# Reshaping a helical minibinder against a DUF1318 protein

The starting design is a 66-residue, three-helix minibinder set against a DUF1318 domain-containing protein from Verrucomicrobiota.

Target: MMMILNPQLLNDLYMKSYNYLKPAFLSILFLGMGVHAFADYASRMKERLPALVESKDQGLVGEGTDGFVYLREGSSEKVKDMVSSENEDRKLLFKAMASKTGGSVDDVATKFSKALVTKSKKGHWFRKSSGEWMQRK

Starting design: EEAERLLEELEEFDEIDYEDIDDEDEEEYRKIEKAMMKFAAIMLEKNDPPEAEAIVFFVKRILVIN

The predicted pose of the binder on its target:
């Protein structure tokens, strides 16, 4: 099933959740109407996202509690290569954030893992720190 | 700085054992969503446009699509 971005949720992100966020967030979006500056790893992650979601739907991959994606049984070499590329790009994103906050890549990744696991869809899998697989109900 | 203080507030979140979170716990889901949006705001202030747009995309991906 193709994932459709929820326009209402996007509006909620901009309008309701963080008064402190609103000025900076809107300013960046507004000022970006010229050339869109987008990091190479982000472009790759954006292009890859449909294939990643499809692999999650098929039970071939899942989110780990460390912020990275893991292979499940039945994965092909194509899926394996996709996961490797996704995790490399995630490391670059987390490193960029860590460099601005003085934290480590692992600290940033772990913070995102909380959301990645919690927001997993019904039927998708996640991998606990023990290595045990759980399916979202 | 302000970013560092907000990140310390997010670290209190690290003590939550989300591996066993029940789907019925709407309050915990709201806390996680709020924490992610707060984190995104900090990163937007601290990063140049390419990184800032990447962060926004990743956050939207998590909250909407994941």
């Amino acid at each position: 099933m193709m994932m459709i971005l929820n326009p209402q949720l996007l509006n909620d992100l901009y309008m309701k959740s963080y008064n402190y966020l609103k000025p900076a967030f809107l300013s960046i979006l507004f000022l970006g109407m010229g050339v869109h500056a987008f990091a190479d790893y982000a472009s790759r992650m954006k292009e890859r996202l449909p294939a990643l979601v499809e692999s999650k739907d098929q039970g071939l991959v899942g989110e780990g509690t460390d912020g990275f994606v893991y292979l499940r049984e039945g994965s092909s070499e194509k899926v394996k290569d996709m996961v490797s590329s996704e995790n490399e790009d995630r490391k670059l994103l987390f490193k960029a954030m860590a460099s601005k906050t003085g934290g480590s890549v692992d600290d940033v990744a772990t913070k995102f893992s909380k959301a990645l696991v919690t927001k997993s869809k019904k039927g998708h899998w996640f991998r606990k720190s023990s290595g045990e697989w759980m399916q979202r109900k | 700085e302000e970013a560092e203080r907000l990140l310390e507030e997010l670290e209190e979140f690290d003590e939550i054992d989300y591996e066993d979170i029940d789907d019925e716990d709407e309050e915990e889901y709201r806390k996680i969503e709020k924490a992610m949006m707060k984190f995104a705001a900090i990163m937007l202030e601290k990063n140049d446009p390419p990184e800032a747009e990447a962060i926004v995309f990743f956050v939207k991906r998590i909250l909407v699509i994941n």

Binder helix 3 lays F57 against target F38, M45 and K46, and F58 among R90, L93, F94, F112 and L116. Helices 1 and 2 cover the target's helical surface from M97 to T118, and the acidic loop between them reaches target T65 and R136.

All structures and binding effects here are model predictions, not experimental findings. Each trial modifies the template, meaning the best design so far, and is compared with it.

## Trial 1: Y18E+F58W

Y18E+F58W is predicted to bind more tightly and becomes the template. In helix 3, the larger W58 keeps the phenylalanine's partners and adds target M45 and M97, plausibly filling that largely hydrophobic site better. Loop residue 18 gives up target S113, K114 and V117 to pack on K128 and hydrogen-bond to S129. The pose shifts, and either substitution could carry the gain.

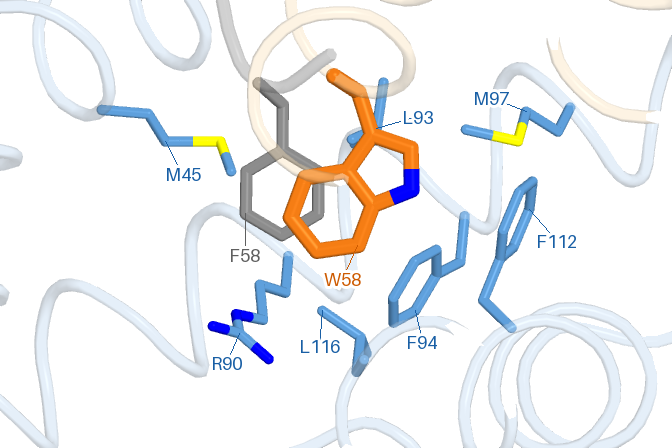
F58W with target M45, M97 and F112, showing the old side chain in gray, the new in orange and target residues in blue. Dashes in these pictures mark polar contacts in a single prediction; the text follows the consensus of the predictions, so the two can differ.

## Trial 2: E28Q+M36I+F39I

E28Q+M36I+F39I underperforms badly in silico. In helix 2 of the template, E28 forms a salt bridge with target K114, while M36 and F39 both pack on F112. Losing the charge and introducing shorter, branched side chains could each hurt, but the variant has no reliable pose to inspect.

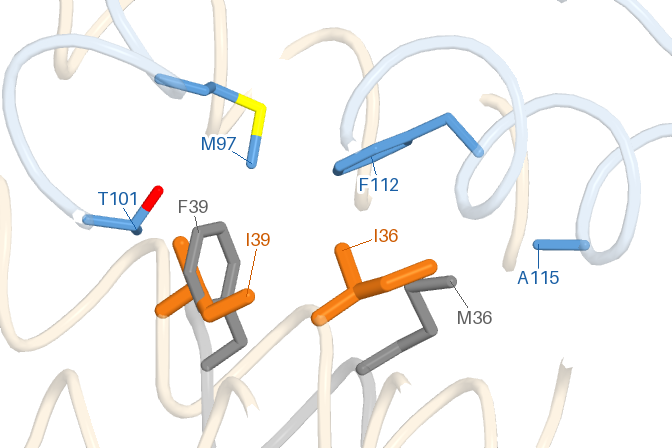
M36I and F39I with target M97, T101, F112 and A115.

## Trial 3: E19D+F57W

E19D+F57W outperforms the template in silico and replaces it. Loop residue D19 retains the salt bridge to target K128, and W57 still packs on M45 and K46. The indole may cover them more fully, though unchanged partners explain little. Binder N66 also gains target K119 and S120.

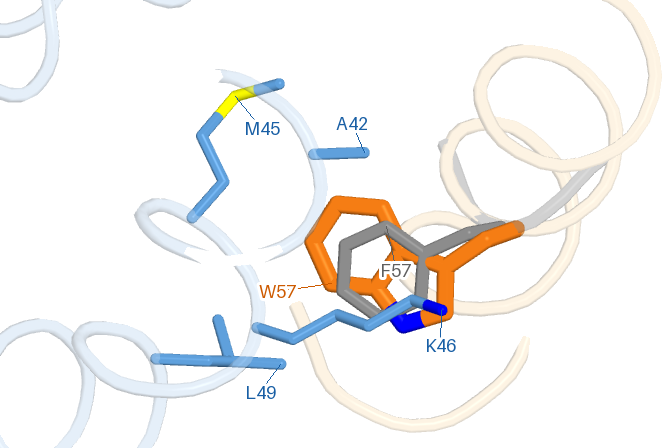
F57W with target A42, M45, K46 and L49.

## Trial 4: I16V+W57F

I16V+W57F is predicted to bind more weakly. In the loop, the shorter V16 no longer reaches target V117, while F57 keeps M45 and K46. Both substitutions remove nonpolar surface, a likely cost that cannot be divided between them.

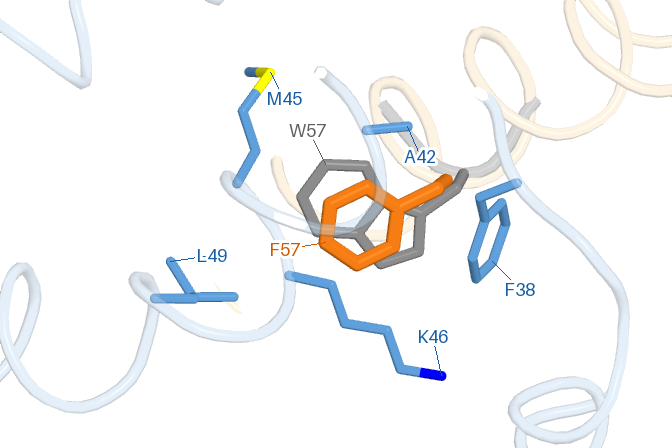
W57F with target F38, M45 and K46, the old binder overlaid on the new pose.

## Trial 5: E15I+Y29F

E15I+Y29F underperforms in silico. Loop position 15 only grazes the target with either side chain. F29 still packs on target T118 but lacks the hydroxyl that bonded to R136, the more evident loss.

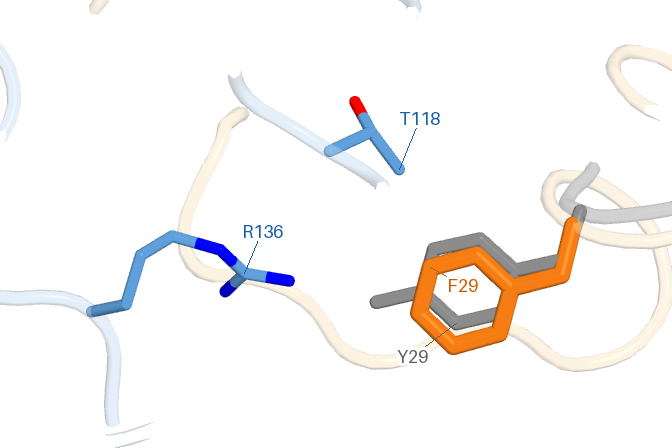
Y29F with target T118 and R136.

## Trial 6: Y29L+N66D

With Y29L+N66D, predicted binding is weaker and the pose moves. L29 loses target R136 and only brushes T118. The C-terminal N66 had hydrogen-bonded to target K56, S120 and the L116 backbone; aspartate, lacking the amide donor, makes no lasting contact.

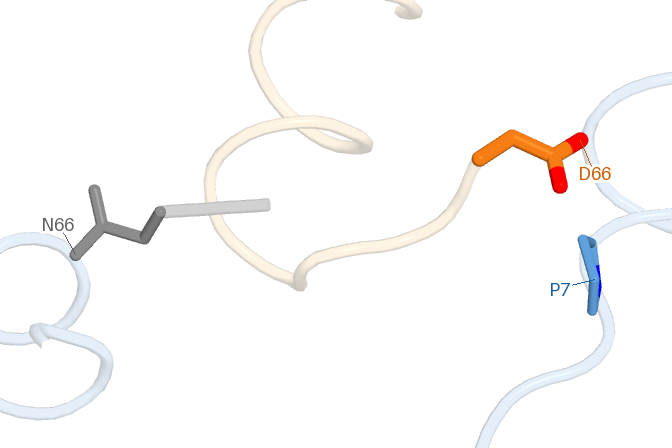
N66D with target P7, the old binder overlaid on the new pose.

## Trial 7: I32F+I62V

I32F+I62V is expected to bind more weakly. In helix 2, F32 keeps target K114 and A115 but loses T118. In helix 3, the smaller V62 keeps A115 and L116 but loses F112 and K119. Thinner packing at either site could be responsible.

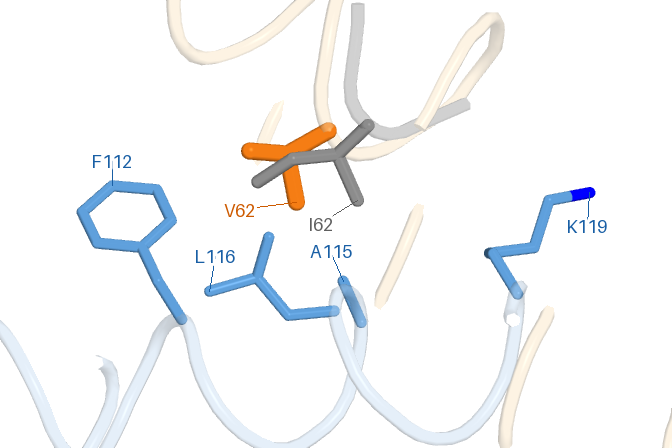
I62V with target F112, A115, L116 and K119.

## Trial 8: I32Y+E51D

I32Y+E51D falls far below the template in silico. Tyrosine adds bulk where I32 met target K114, A115 and T118, and aspartate shortens a helix 3 side chain that rested on A96. Aspartate also favors helices less than glutamate does, but without a trustworthy pose the cause stays open.

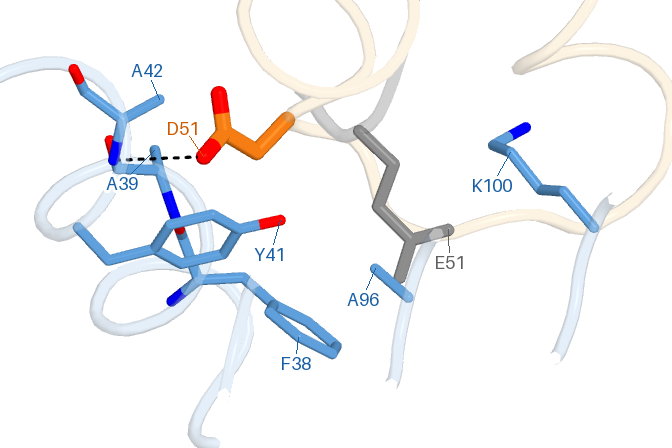
E51D with target Y41, A96 and K100.

## Trial 9: E33S+A54L

E33S+A54L is predicted to bind more weakly. In helix 2, S33 reduces a salt bridge with target K119 to a hydrogen bond. L54 packs on target Y41, A42 and L93, which alanine scarcely reached, yet binder W58 loses M97. The added bulk may disturb neighboring packing, or the lost charge may dominate.

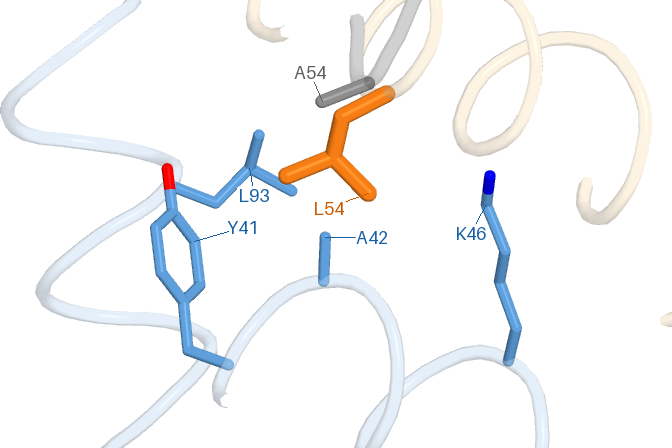
A54L with target Y41, A42 and L93.

## Trial 10: L6W+E18H

L6W+E18H underperforms in silico, with a shifted pose. Position 6 in helix 1 remains marginal to the interface despite the large ring. H18 packs on target T65 and K114 but loses the glutamate's hydrogen bonds to T65 and S129, suggesting that this site prefers a carboxylate.

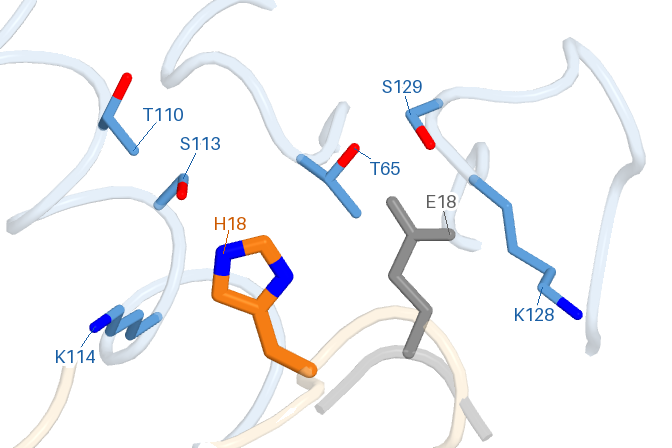
E18H with target T65, K114, K128 and S129.

## Trial 11: L10R+I32V

Predicted binding weakens with L10R+I32V. In helix 1, L10 packed on target T101 and F112; arginine loses both and brings a positive charge near K111, probably an unfavorable exchange. V32 no longer reaches target K114, and the pose shifts.

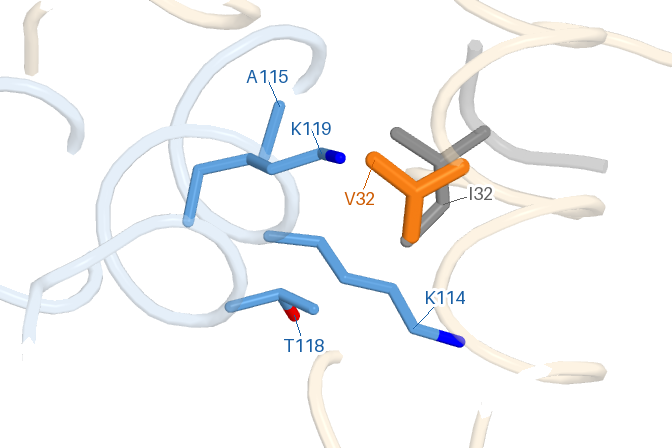
I32V with target K114, A115 and T118.

## Trial 12: L7F+E18P+N66W

L7F+E18P+N66W is predicted to bind much more weakly. F7 in helix 1 finds target K111, but P18 cannot supply the hydrogen bonds to T65 and S129, and W66 has no stable partner. Losing polar anchors in both the loop and the tail could explain the drop and the altered pose.

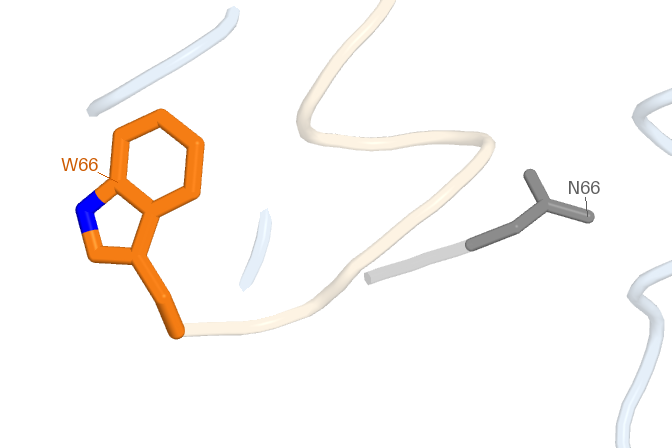
N66W, with the old binder overlaid on the new pose and no target residue near enough to draw.

## Trial 13: L7F+I32Y

L7F+I32Y outperforms in silico and becomes the template. Where leucine only skimmed target T101, F7 spreads across T101, G103, D107, V108 and K111 in a shifted pose. Y32 packs on target K114 and A115 and hydrogen-bonds to the K111 backbone, which phenylalanine's side chain cannot do. Each substitution appeared earlier in a much poorer variant, so either their former companions were at fault or these two depend on each other.

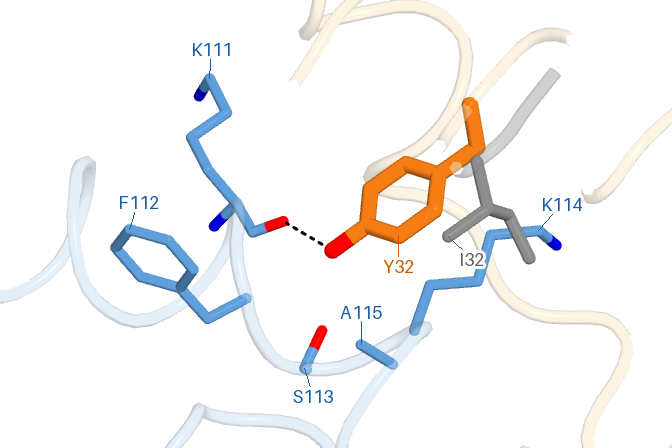
I32Y with target K111, K114 and A115, the old binder overlaid on the new pose.

## Trial 14: I16S+Y29L

I16S+Y29L underperforms by a wide margin in silico. The small, polar S16 abandons the isoleucine's packing on target T65, S113 and K114. Y29 in this template lies across target A115, T118 and K119, whereas leucine just grazes T118. The pose moves and binder E18 loses target T65, suggesting that the loop has loosened.

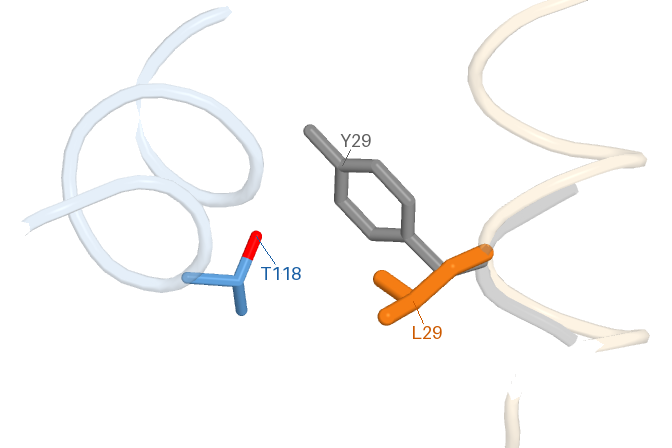
Y29L with target T118, the old binder overlaid on the new pose.

## Trial 15: E28A+I62K

E28A+I62K is expected to bind far more weakly. Alanine removes the salt bridge to target K114. K62 keeps target L116 but loses F112 and A115, and puts positive charge near K56. Both changes seem ill suited to this lysine-rich surface.

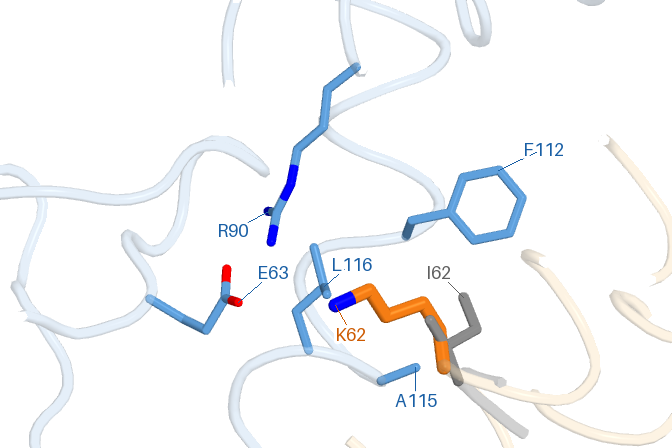
I62K with target F112, A115 and L116.

## Trial 16: E18L+E28K

E18L+E28K also brings a large loss in predicted binding. L18 packs on target T65, K114 and V117, much as the original tyrosine did, but forfeits the hydrogen bonds to T65 and S129. K28 reverses the charge that paired with target K114 and finds no steady partner. The pose shifts, and nonpolar contact apparently cannot compensate for the missing acids.

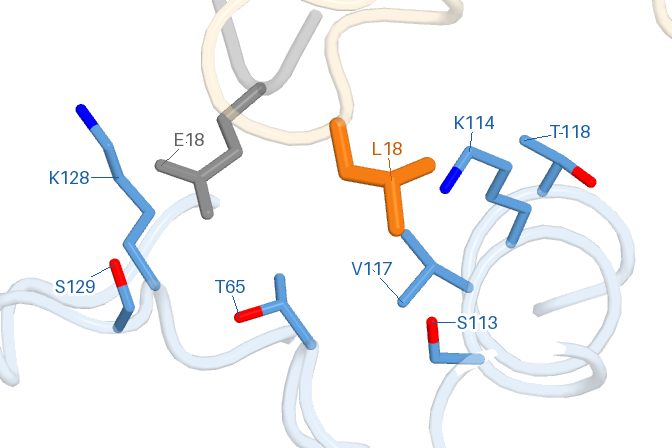
E18L with target T65, K114, V117 and S129.

## Trial 17: E11N+I62V+L63V

E11N+I62V+L63V is predicted to bind more tightly and is carried forward. In helix 1, N11 hydrogen-bonds to target K111, which glutamate hardly touched. V62 again gives up target F112, but now V63 packs on F112 and A115, binder V59 also reaches F112, and the backbones of V62 and V64 bond to target K119. This repacking may explain why I62V fares differently than in trial 7, although no substitution is isolated.

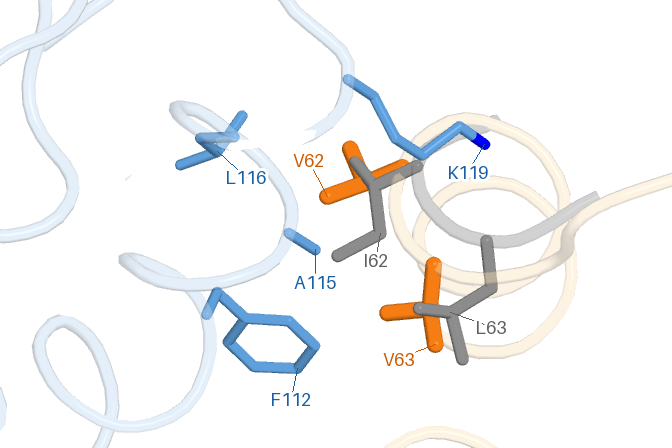
I62V and L63V with target F112, A115, L116 and K119.

## Trial 18: E4K+V59T

E4K+V59T performs about the same in silico, so the template stays. Near the start of helix 1, K4 trades packing on target T101 for glancing contact with K100 and T101. T59, similar in shape to valine, still packs on target F112. Both positions appear tolerant, unless their effects cancel.

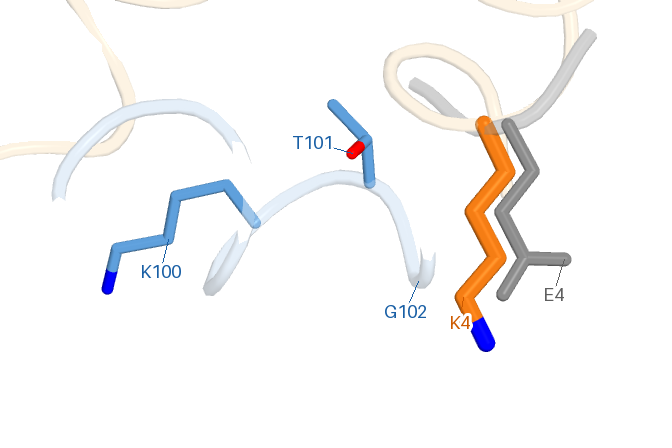
E4K with target K100, T101 and G102.

## The resulting design

The best design comes from trial 17 and carries L7F+E11N+Y18E+E19D+I32Y+F57W+F58W+I62V+L63V. It far outperforms the start in silico, and its interface is modelled with confidence.

Final design: EEAERLFEELNEFDEIDEDDIDDEDEEEYRKYEKAMMKFAAIMLEKNDPPEAEAIVWWVKRVVVIN

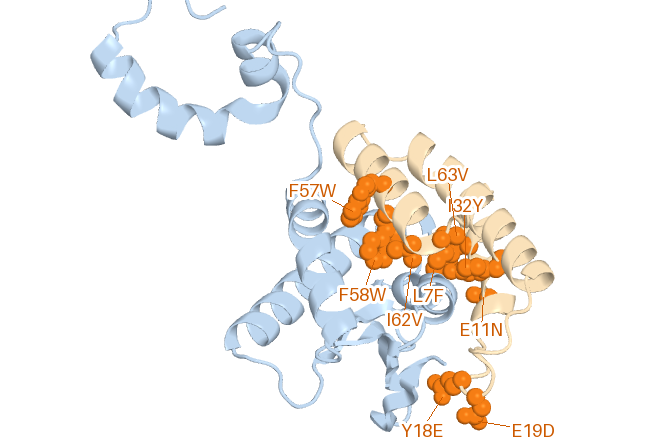
The whole final complex, with the target pale blue, the binder pale orange and side chains that differ from the start as orange spheres.

## What this target wants from a binder

Because substitutions came in groups, these preferences are inferences. On helix 3, the predictions favor tryptophan at 58 in the site lined by target M45, L93, F94, F112 and L116, tryptophan at 57 over M45 and K46, and compact valines together at 62 and 63 beside A115.

Along the target's T101 to K119 surface, they favor binder F7 and Y32 as a pair, a hydrogen-bonding residue at 11, nonpolar side chains at 10 and 16, and tyrosine at 29. Binder M36 and F39 are best left in place.

The predictions also favor acids facing the target's polar and basic edge: binder E18 at target T65 and S129, and D19 at K128. Every variant replacing binder E28 fares much worse, although its salt bridge to target K114 is not seen in every model.

They disfavor positive charge at binder positions 10, 28 and 62, shrinking 16 or 29, and removing the carboxylate at 18. Variants with extra bulk at 6 or 54, or with N66 replaced, also lose ground in silico.